# Tuning a minibinder against a Flavobacterium KTSC protein

The target was a KTSC domain-containing protein from Flavobacterium.

Target sequence: MTKYPVNAKNILKVGFDEEKEILEIEFKLNVIHHYFNVPIDEFVAFMKASDSEEFYFNYIQCHYHFDIF

Starting minibinder: MKKEILEKLFEKIVKHLHKVIYYGKKGDEKKEDKEMKKVLDLIKEYLEVSKGEKASFDMMLIGFMLEYLKRRAKNGKKEIKELLDEVKRTPIN

This is the structural model for those sequences.
């Protein structure tokens, strides 16, 4: 899984596993979330968003099942 | 002063949460349970110190940690749910 840095205060990197449809979000202090069943179009929209934290709150948070790593 | 205290507490919470995850993967239930109790005690301390403050990004992450712990816990799910409800009642900044 390739991770890409994002320009945000609390979200450091975002990764996506296309085959498994897993979105990985890395926060500060190595807090890592996996969000499941995320379509590739959602990941692409996330990476194009002008405000990554706003996108996270509106479209990712509480919209998908998740696990902590 | 509260800011510095909360920051240090959050760092400790994350440290011990990573130990919960580590021992959970190892199958060491005794050590996993011990670290989970430590995380919950630290979260209680965090929430007490944070009274009167608006919700922060760190408090949101604590909410997700509590959801995770509730799934992992064999005992004490009621206590975890009460803490989670407290986090959800905190107004967002």
């Amino acid at each position: 899984m390739t991770k890409y840095p994002v320009n945000a205060k609390n979200i450091l990197k975002v990764g996506f596993d296309e085959e498994k449809e897993i979105l990985e979000i890395e926060f500060k202090l190595n807090v890592i979330h996996h969000y499941f069943n995320v379509p590739i179009d959602e990941f692409v929209a996330f990476m194009k968003a002008s405000d990554s934290e706003e996108f996270y709150f509106n479209y990712i948070q509480c919209h998908y099942h998740f696990d902590i790593f | 002063m509260k800011k510095e205290i909360l920051e240090k507490l959050f760092e400790k919470i994350v440290k011990h949460l990573h130990k919960v995850i580590y021992y959970g993967k190892k199958g060491d239930e005794k050590k996993e349970d011990k670290e989970m109790k430590k995380v919950l005690d630290l979260i209680k301390e965090y929430l007490e110190v944070s009274k009167g403050e608006k919700a922060s990004f760190d408090m949101m992450l604590i909410g997700f940690m509590l959801e995770y712990l509730k799934r992992r816990a064999k005992n004490g799910k009621k206590e975890i749910k009460e803490l989670l409800d407290e986090v959800k009642r905190t107004p967002i900044n």

All structures and binding outcomes described here were computed, not measured.

## Round 1: F57→Q and D58→Q

In the binder's third helix, F57 lay against target N10, F27 and F57, while D58 formed a salt bridge with target K28. Changing both to glutamine was predicted to weaken binding, so the starting design remained the reference, the best so far. No reliable binding mode emerged. Losing either the aromatic ring or the charge could have been responsible.

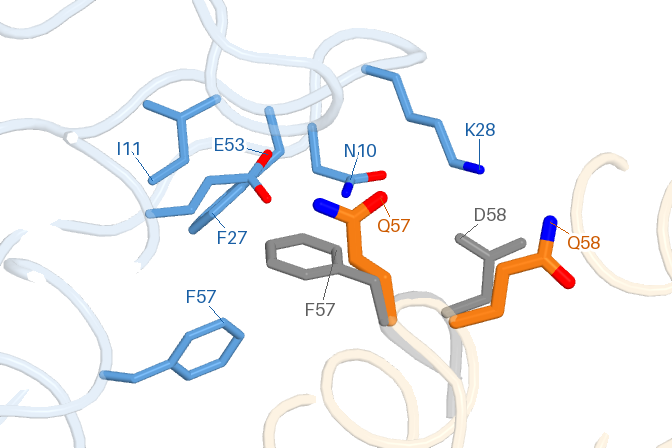
F57→Q and D58→Q overlaid on the reference pose, with old side chains gray, new ones orange and target residues, including N10, F27, K28 and F57, blue. Only one of the repeated predictions is pictured each time, with dashes for its possible hydrogen bonds; the text follows the consensus of the predictions, so the two can differ.

## Round 2: E11→L

Binder E11, in the first helix, rested against target L29. Leucine here was computed to be unfavorable, and the variant could not be placed with confidence. Although leucine looks a natural partner for L29, glutamate may suit the spot by offering both a short hydrocarbon stretch and a tip that tolerates water.

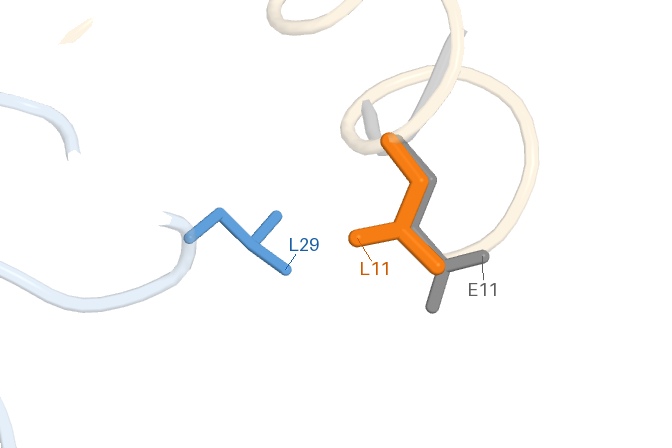
E11→L superimposed on the reference pose beside target L29.

## Round 3: R71→K

Binder R71, in the third helix, hydrogen-bonded to the backbone of target F66 and formed a salt bridge with target D67. The lysine variant was expected to be a weaker binder, and its position on the target was uncertain. Lysine keeps the charge, so arginine's broad guanidinium group was probably better at reaching both partners.

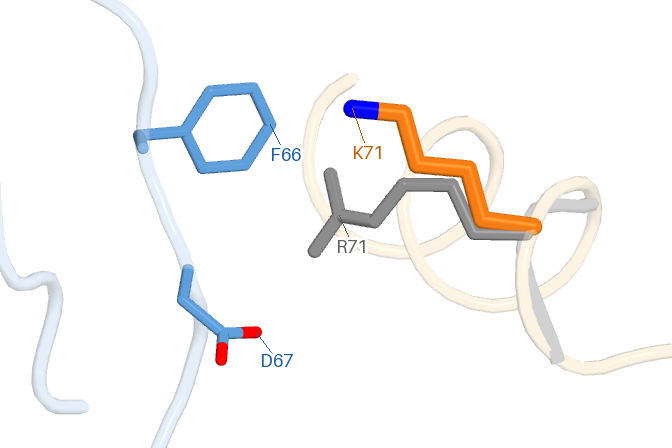
R71→K laid over the reference pose, with target F66 and D67.

## Round 4: G63→F and Y68→F

Both mutations fell in the binder's third helix, where G63 had no consistent target contact and Y68 leaned on target I68. Together they were predicted to stabilize the complex, and this variant became the reference.

F68 still met target I68, while F63 found no steady partner in this model. Replacing glycine may have firmed up the helix, or dropping the hydroxyl may have suited a nonpolar contact. Neither was tested alone in this background.

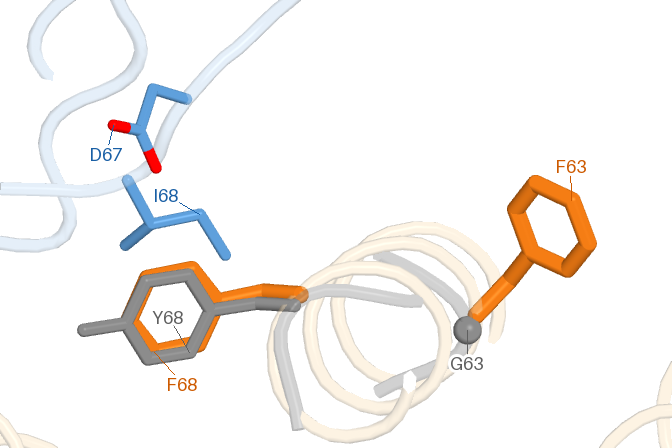
Y68→F and G63→F, shown with target D67 and I68.

## Round 5: K25→R and E86→I

Neither binder K25, in the first helix, nor E86, in the fourth, touched the target consistently. With arginine and isoleucine in their places, predicted binding was essentially unchanged, and the reference was kept. R25 only grazed target F69 and I86 made no lasting contact, so both positions seemed peripheral.

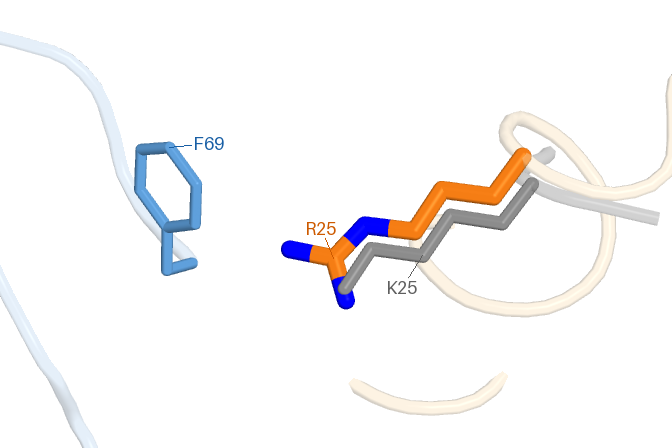
K25→R next to target F69.

## Round 6: E11→W and F68→I

Binder E11 touched target L29, and binder F68 touched target I68. Substituting tryptophan and isoleucine, respectively, was predicted to destabilize the complex, with no dependable bound arrangement. Position 11 may disfavor hydrophobic replacements, as leucine suggested, or position 68 may need the reach of a ring.

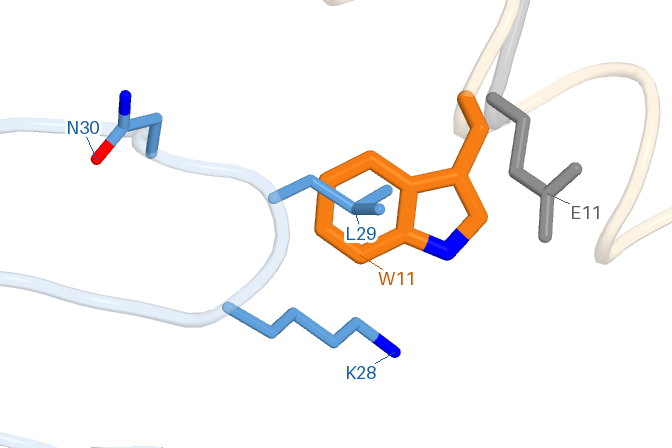
E11→W mapped onto the reference pose near target K28, L29 and N30.

## Round 7: K25→R

Binder K25, which lacked a regular partner on the target, was now mutated alone. The change was computed to be about neutral and was not kept. Arginine again just brushed target F69, apparently too lightly to matter.

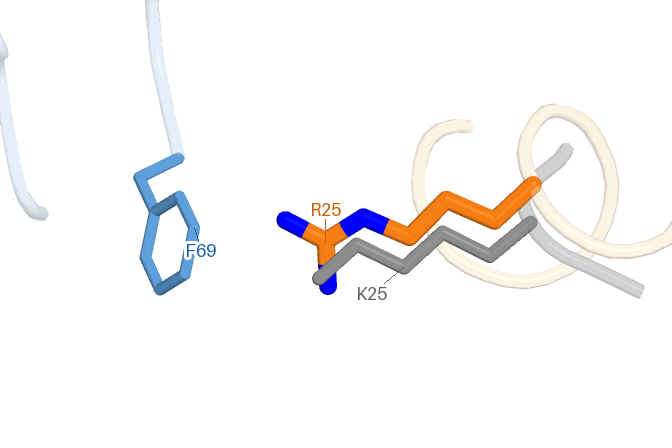
The single mutation K25→R, with target F69.

## Round 8: Y22→K

Binder Y22 sat in the first helix without a steady target contact. The lysine variant was expected to bind about as well as the reference, which stayed in place. K22 did not engage the target either, which probably explains why such different chemistry was tolerated.

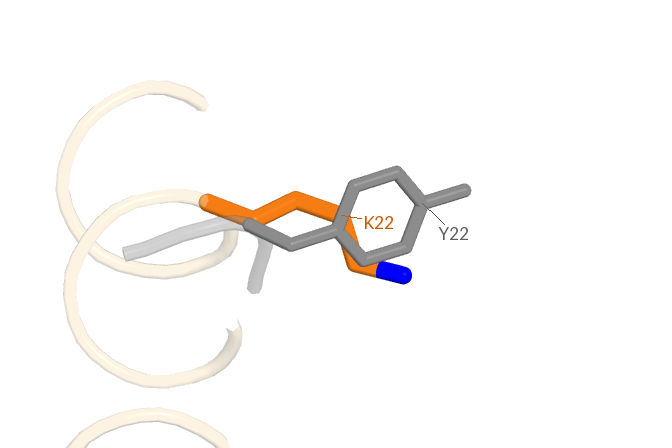
Y22→K, with no target residue near enough to draw.

## Round 9: M60→S and K70→E

In the binder's third helix, M60 nestled against target Y56 and F57, whereas K70 had no persistent contact. Introducing serine and glutamate was predicted to weaken binding greatly, and left no trustworthy model of the complex. Small, polar serine would cover those aromatic rings poorly, though the charge reversal at position 70 may also have contributed.

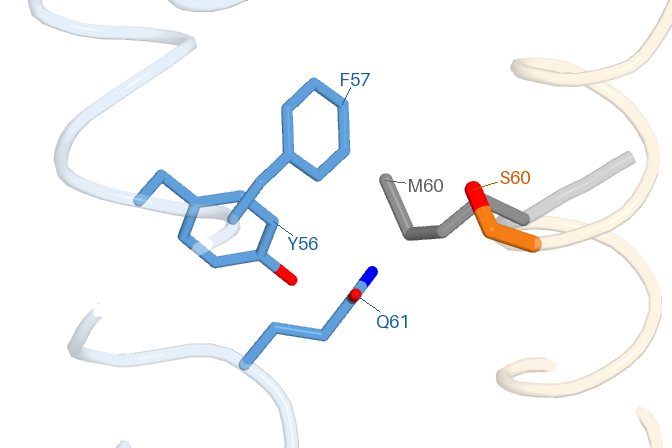
M60→S overlaid on the reference pose, with target Y56, F57 and Q61.

## Round 10: F57→N and L61→I

Binder F57 contacted target N10, F27 and F57, and binder L61, a helical turn away, also met target F27. The double mutation was computed to be highly unfavorable, and the binder's placement became unreliable. Asparagine gives up a large nonpolar surface and isoleucine branches closer to the backbone than leucine, so either could have spoiled the fit around target F27.

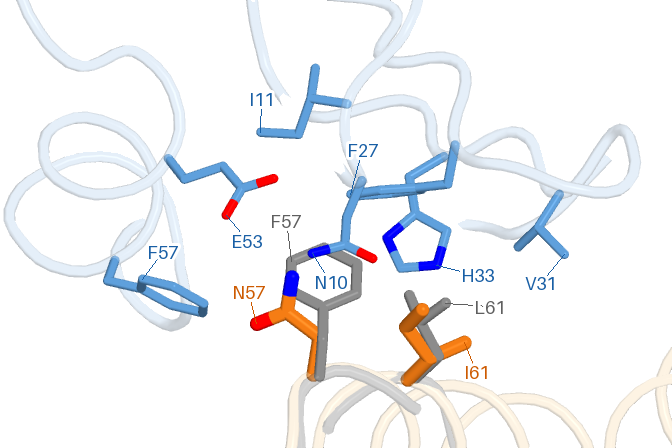
F57→N and L61→I on the reference pose, among target residues including N10, F27, V31 and F57.

## Round 11: V14→I and L61→V

Binder V14, in the first helix, sat against target L29 and V31, and binder L61 against target F27. Enlarging the former and shrinking the latter was predicted to destabilize the complex severely. No convincing bound structure was obtained. Both residues stayed hydrophobic, which points to shape: crowding at position 14, a gap at 61, or both.

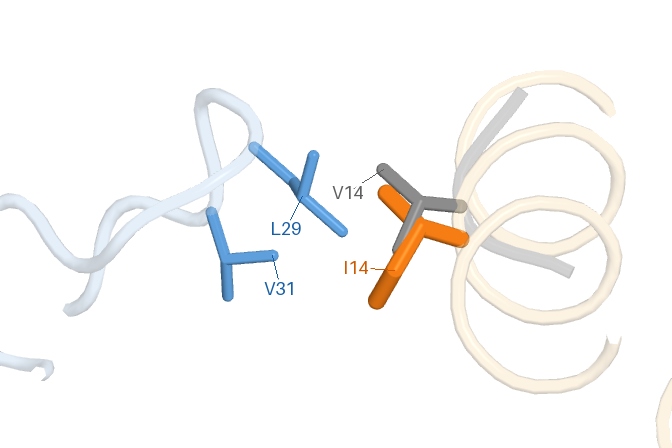
V14→I beside target L29 and V31.

## Round 12: M65→W

Binder M65, in the third helix, only skimmed target I68. With tryptophan there, the design was expected to be a weaker binder.

Yet W65 pressed against target V31 and I68 and hydrogen-bonded to target H33. Binder L17, F57 and F64 also gained contacts with target I68, Y56 and C62, respectively. These gains do not explain the result, although accommodating the bulky ring might have caused strain.

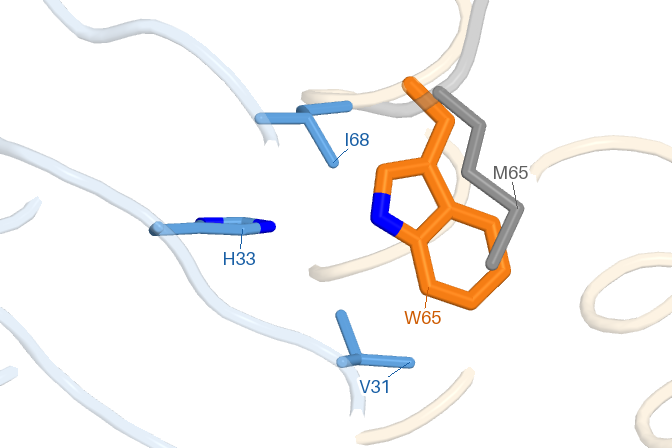
M65→W with target V31, H33 and I68.

## Round 13: H18→K and R71→I

Binder H18, in the first helix, lay against target N30 and hydrogen-bonded to its backbone, while binder R71 engaged the backbone of target F66 and the charge of D67. Replacing them with lysine and isoleucine was predicted to weaken binding.

K18 hydrogen-bonded to the backbone of target L29 and N30 but lost histidine's packing, and I71 had no steady contact. Binder R72 took over the salt bridge to target D67, and binder F64 reached target C62. Given round 3, losing R71 was a plausible cause, though K18 could have shared the blame.

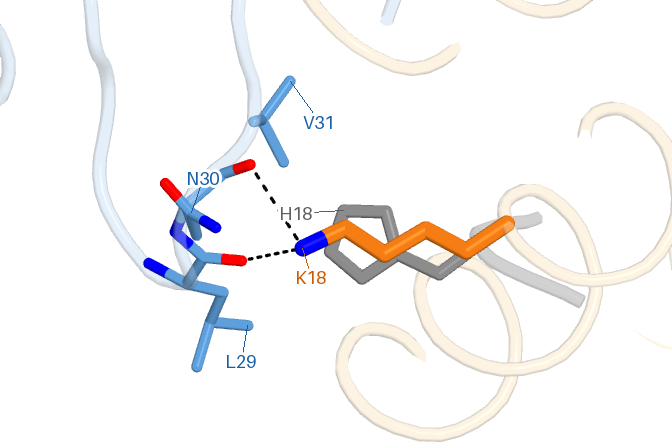
H18→K alongside target L29, N30 and V31.

## Round 14: F64→P

Binder F64, midway along the third helix, contacted target H33, Q61 and F66. Proline was predicted to strengthen binding greatly, and the variant became the new reference.

P64 kept the same partners, but its surroundings shifted. Binder M60 gained a backbone hydrogen bond with target Q61, binder F57 traded target F57 for I11 and E53, and binder F10 lost touch with target K28. Proline usually disrupts helices because it lacks an amide hydrogen. Here its compact ring, or a small bend, may have let the helix settle more snugly.

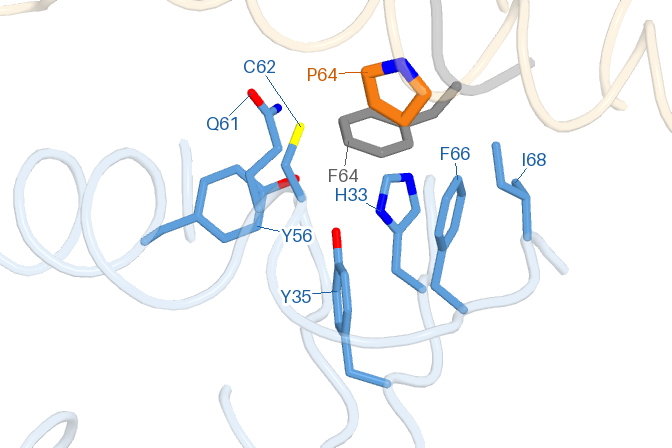
F64→P amid target residues including H33, Q61 and F66.

## Round 15: M60→I

Binder M60 now touched target F57 and had a backbone hydrogen bond with target Q61. Isoleucine was computed to be favorable and was carried into the reference. I60 preserved these interactions and added packing against target Y56, while binder F10 regained target K28. A branched, less flexible side chain probably fitted this aromatic patch better.

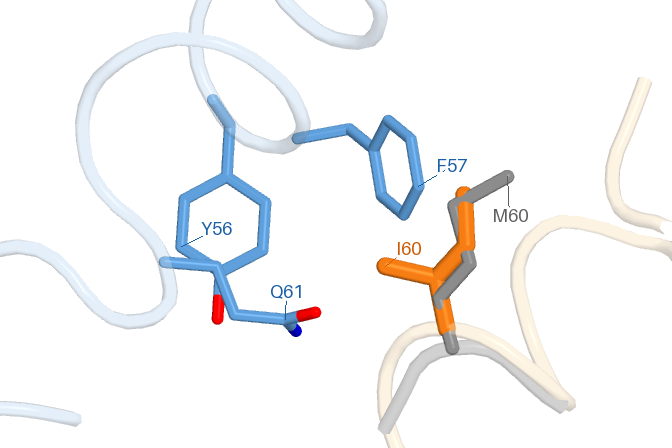
M60→I with target Y56, F57 and Q61.

## Round 16: F68→A

Binder F68 rested on target I68. Trimming it to alanine was predicted to destabilize the complex substantially. A68 still touched the same residue, so the contact pattern alone did not account for the drop. A methyl group buries much less surface than a phenyl ring, which was the likely cost.

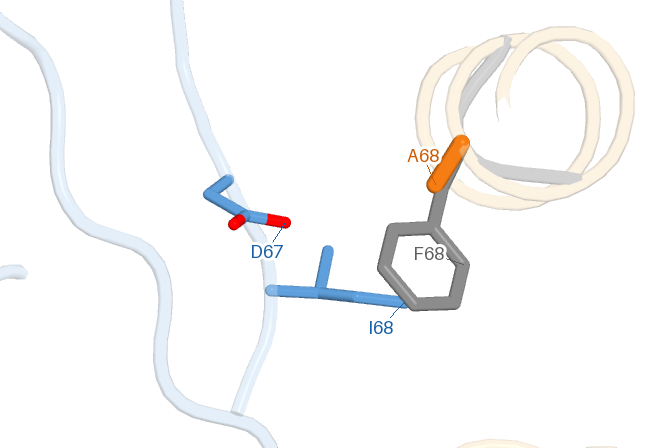
F68→A near target D67 and I68.

## Round 17: P64→L

In the reference, binder P64 met target H33 and F66. The leucine variant was expected to be a weaker binder.

L64 retained those partners and added target Q61. Binder I60, however, lost target Y56 and exchanged its backbone hydrogen bond with target Q61 for simple packing, while binder F63 lost a contact it had acquired with target C62. Like phenylalanine, leucine may have kept the helix from seating as it did with proline.

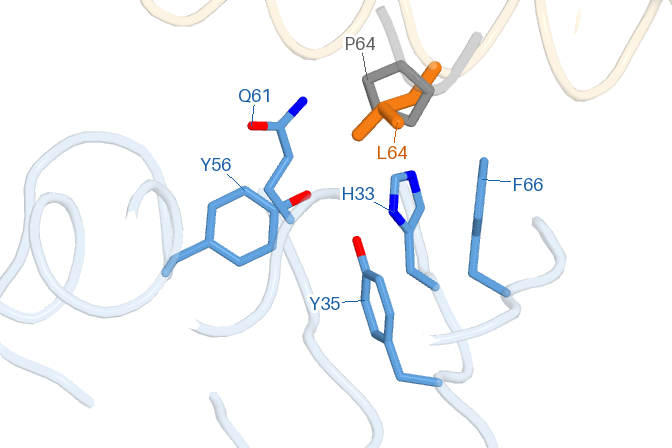
P64→L surrounded by target H33, Y35, Y56, Q61 and F66.

## Round 18: F63→D

By this stage, binder F63 lay against target Q61 and C62. Mutation to aspartate was computed to be unfavorable. D63 made no consistent target contact, suggesting that the ring had supplied useful packing. Aspartate, like the original glycine, is also a poor helix former.

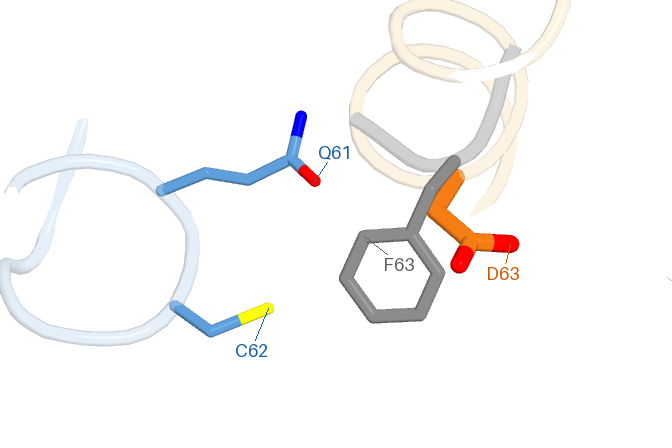
F63→D opposite target Q61 and C62.

## The final design and what the target wants

The best design came from round 15 and carried G63→F, Y68→F, F64→P and M60→I. It was expected to be a much stronger binder than the starting design, and its interface was modelled with confidence.

Final sequence: MKKEILEKLFEKIVKHLHKVIYYGKKGDEKKEDKEMKKVLDLIKEYLEVSKGEKASFDMILIFPMLEFLKRRAKNGKKEIKELLDEVKRTPIN

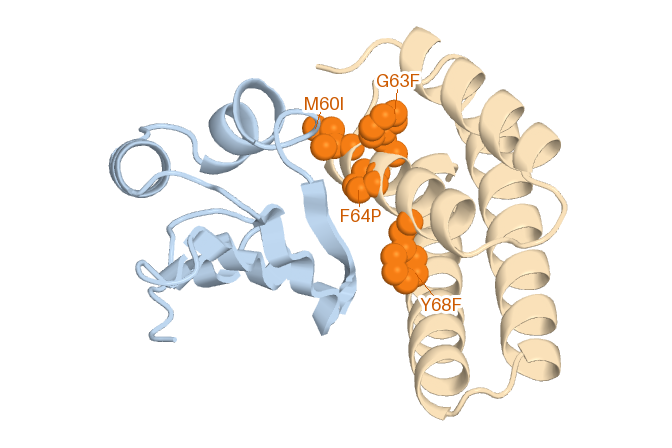
The final complex, with the target pale blue, the binder pale orange and side chains that differ from the start as orange spheres.

The predictions favor a closely fitted, mostly nonpolar face on the binder's third helix. That means aromatic F57 and aliphatic L61 around target F27, isoleucine at 60 against target Y56 and F57, and phenylalanines at 63, by target Q61 and C62, and at 68, on target I68. At 64 they favor proline over phenylalanine or leucine. The first helix adds small, hydrophobic V14 against target L29 and V31.

Among the binder's polar residues, the predictions favor keeping E11 beside target L29 and R71 at target F66 and D67. Binder H18 at target N30 and binder D58 at target K28 also look worth retaining, although they, like binder V14, F57 and L61, were changed only in double mutations.

By the same predictions, it is best to avoid small or polar replacements on the nonpolar face, with proline at 64 the exception, as well as hydrophobic residues at 11 and tryptophan at 65, where extra contacts came with weaker predicted binding. The changes tried at binder positions 22, 25 and 86 made little computed difference.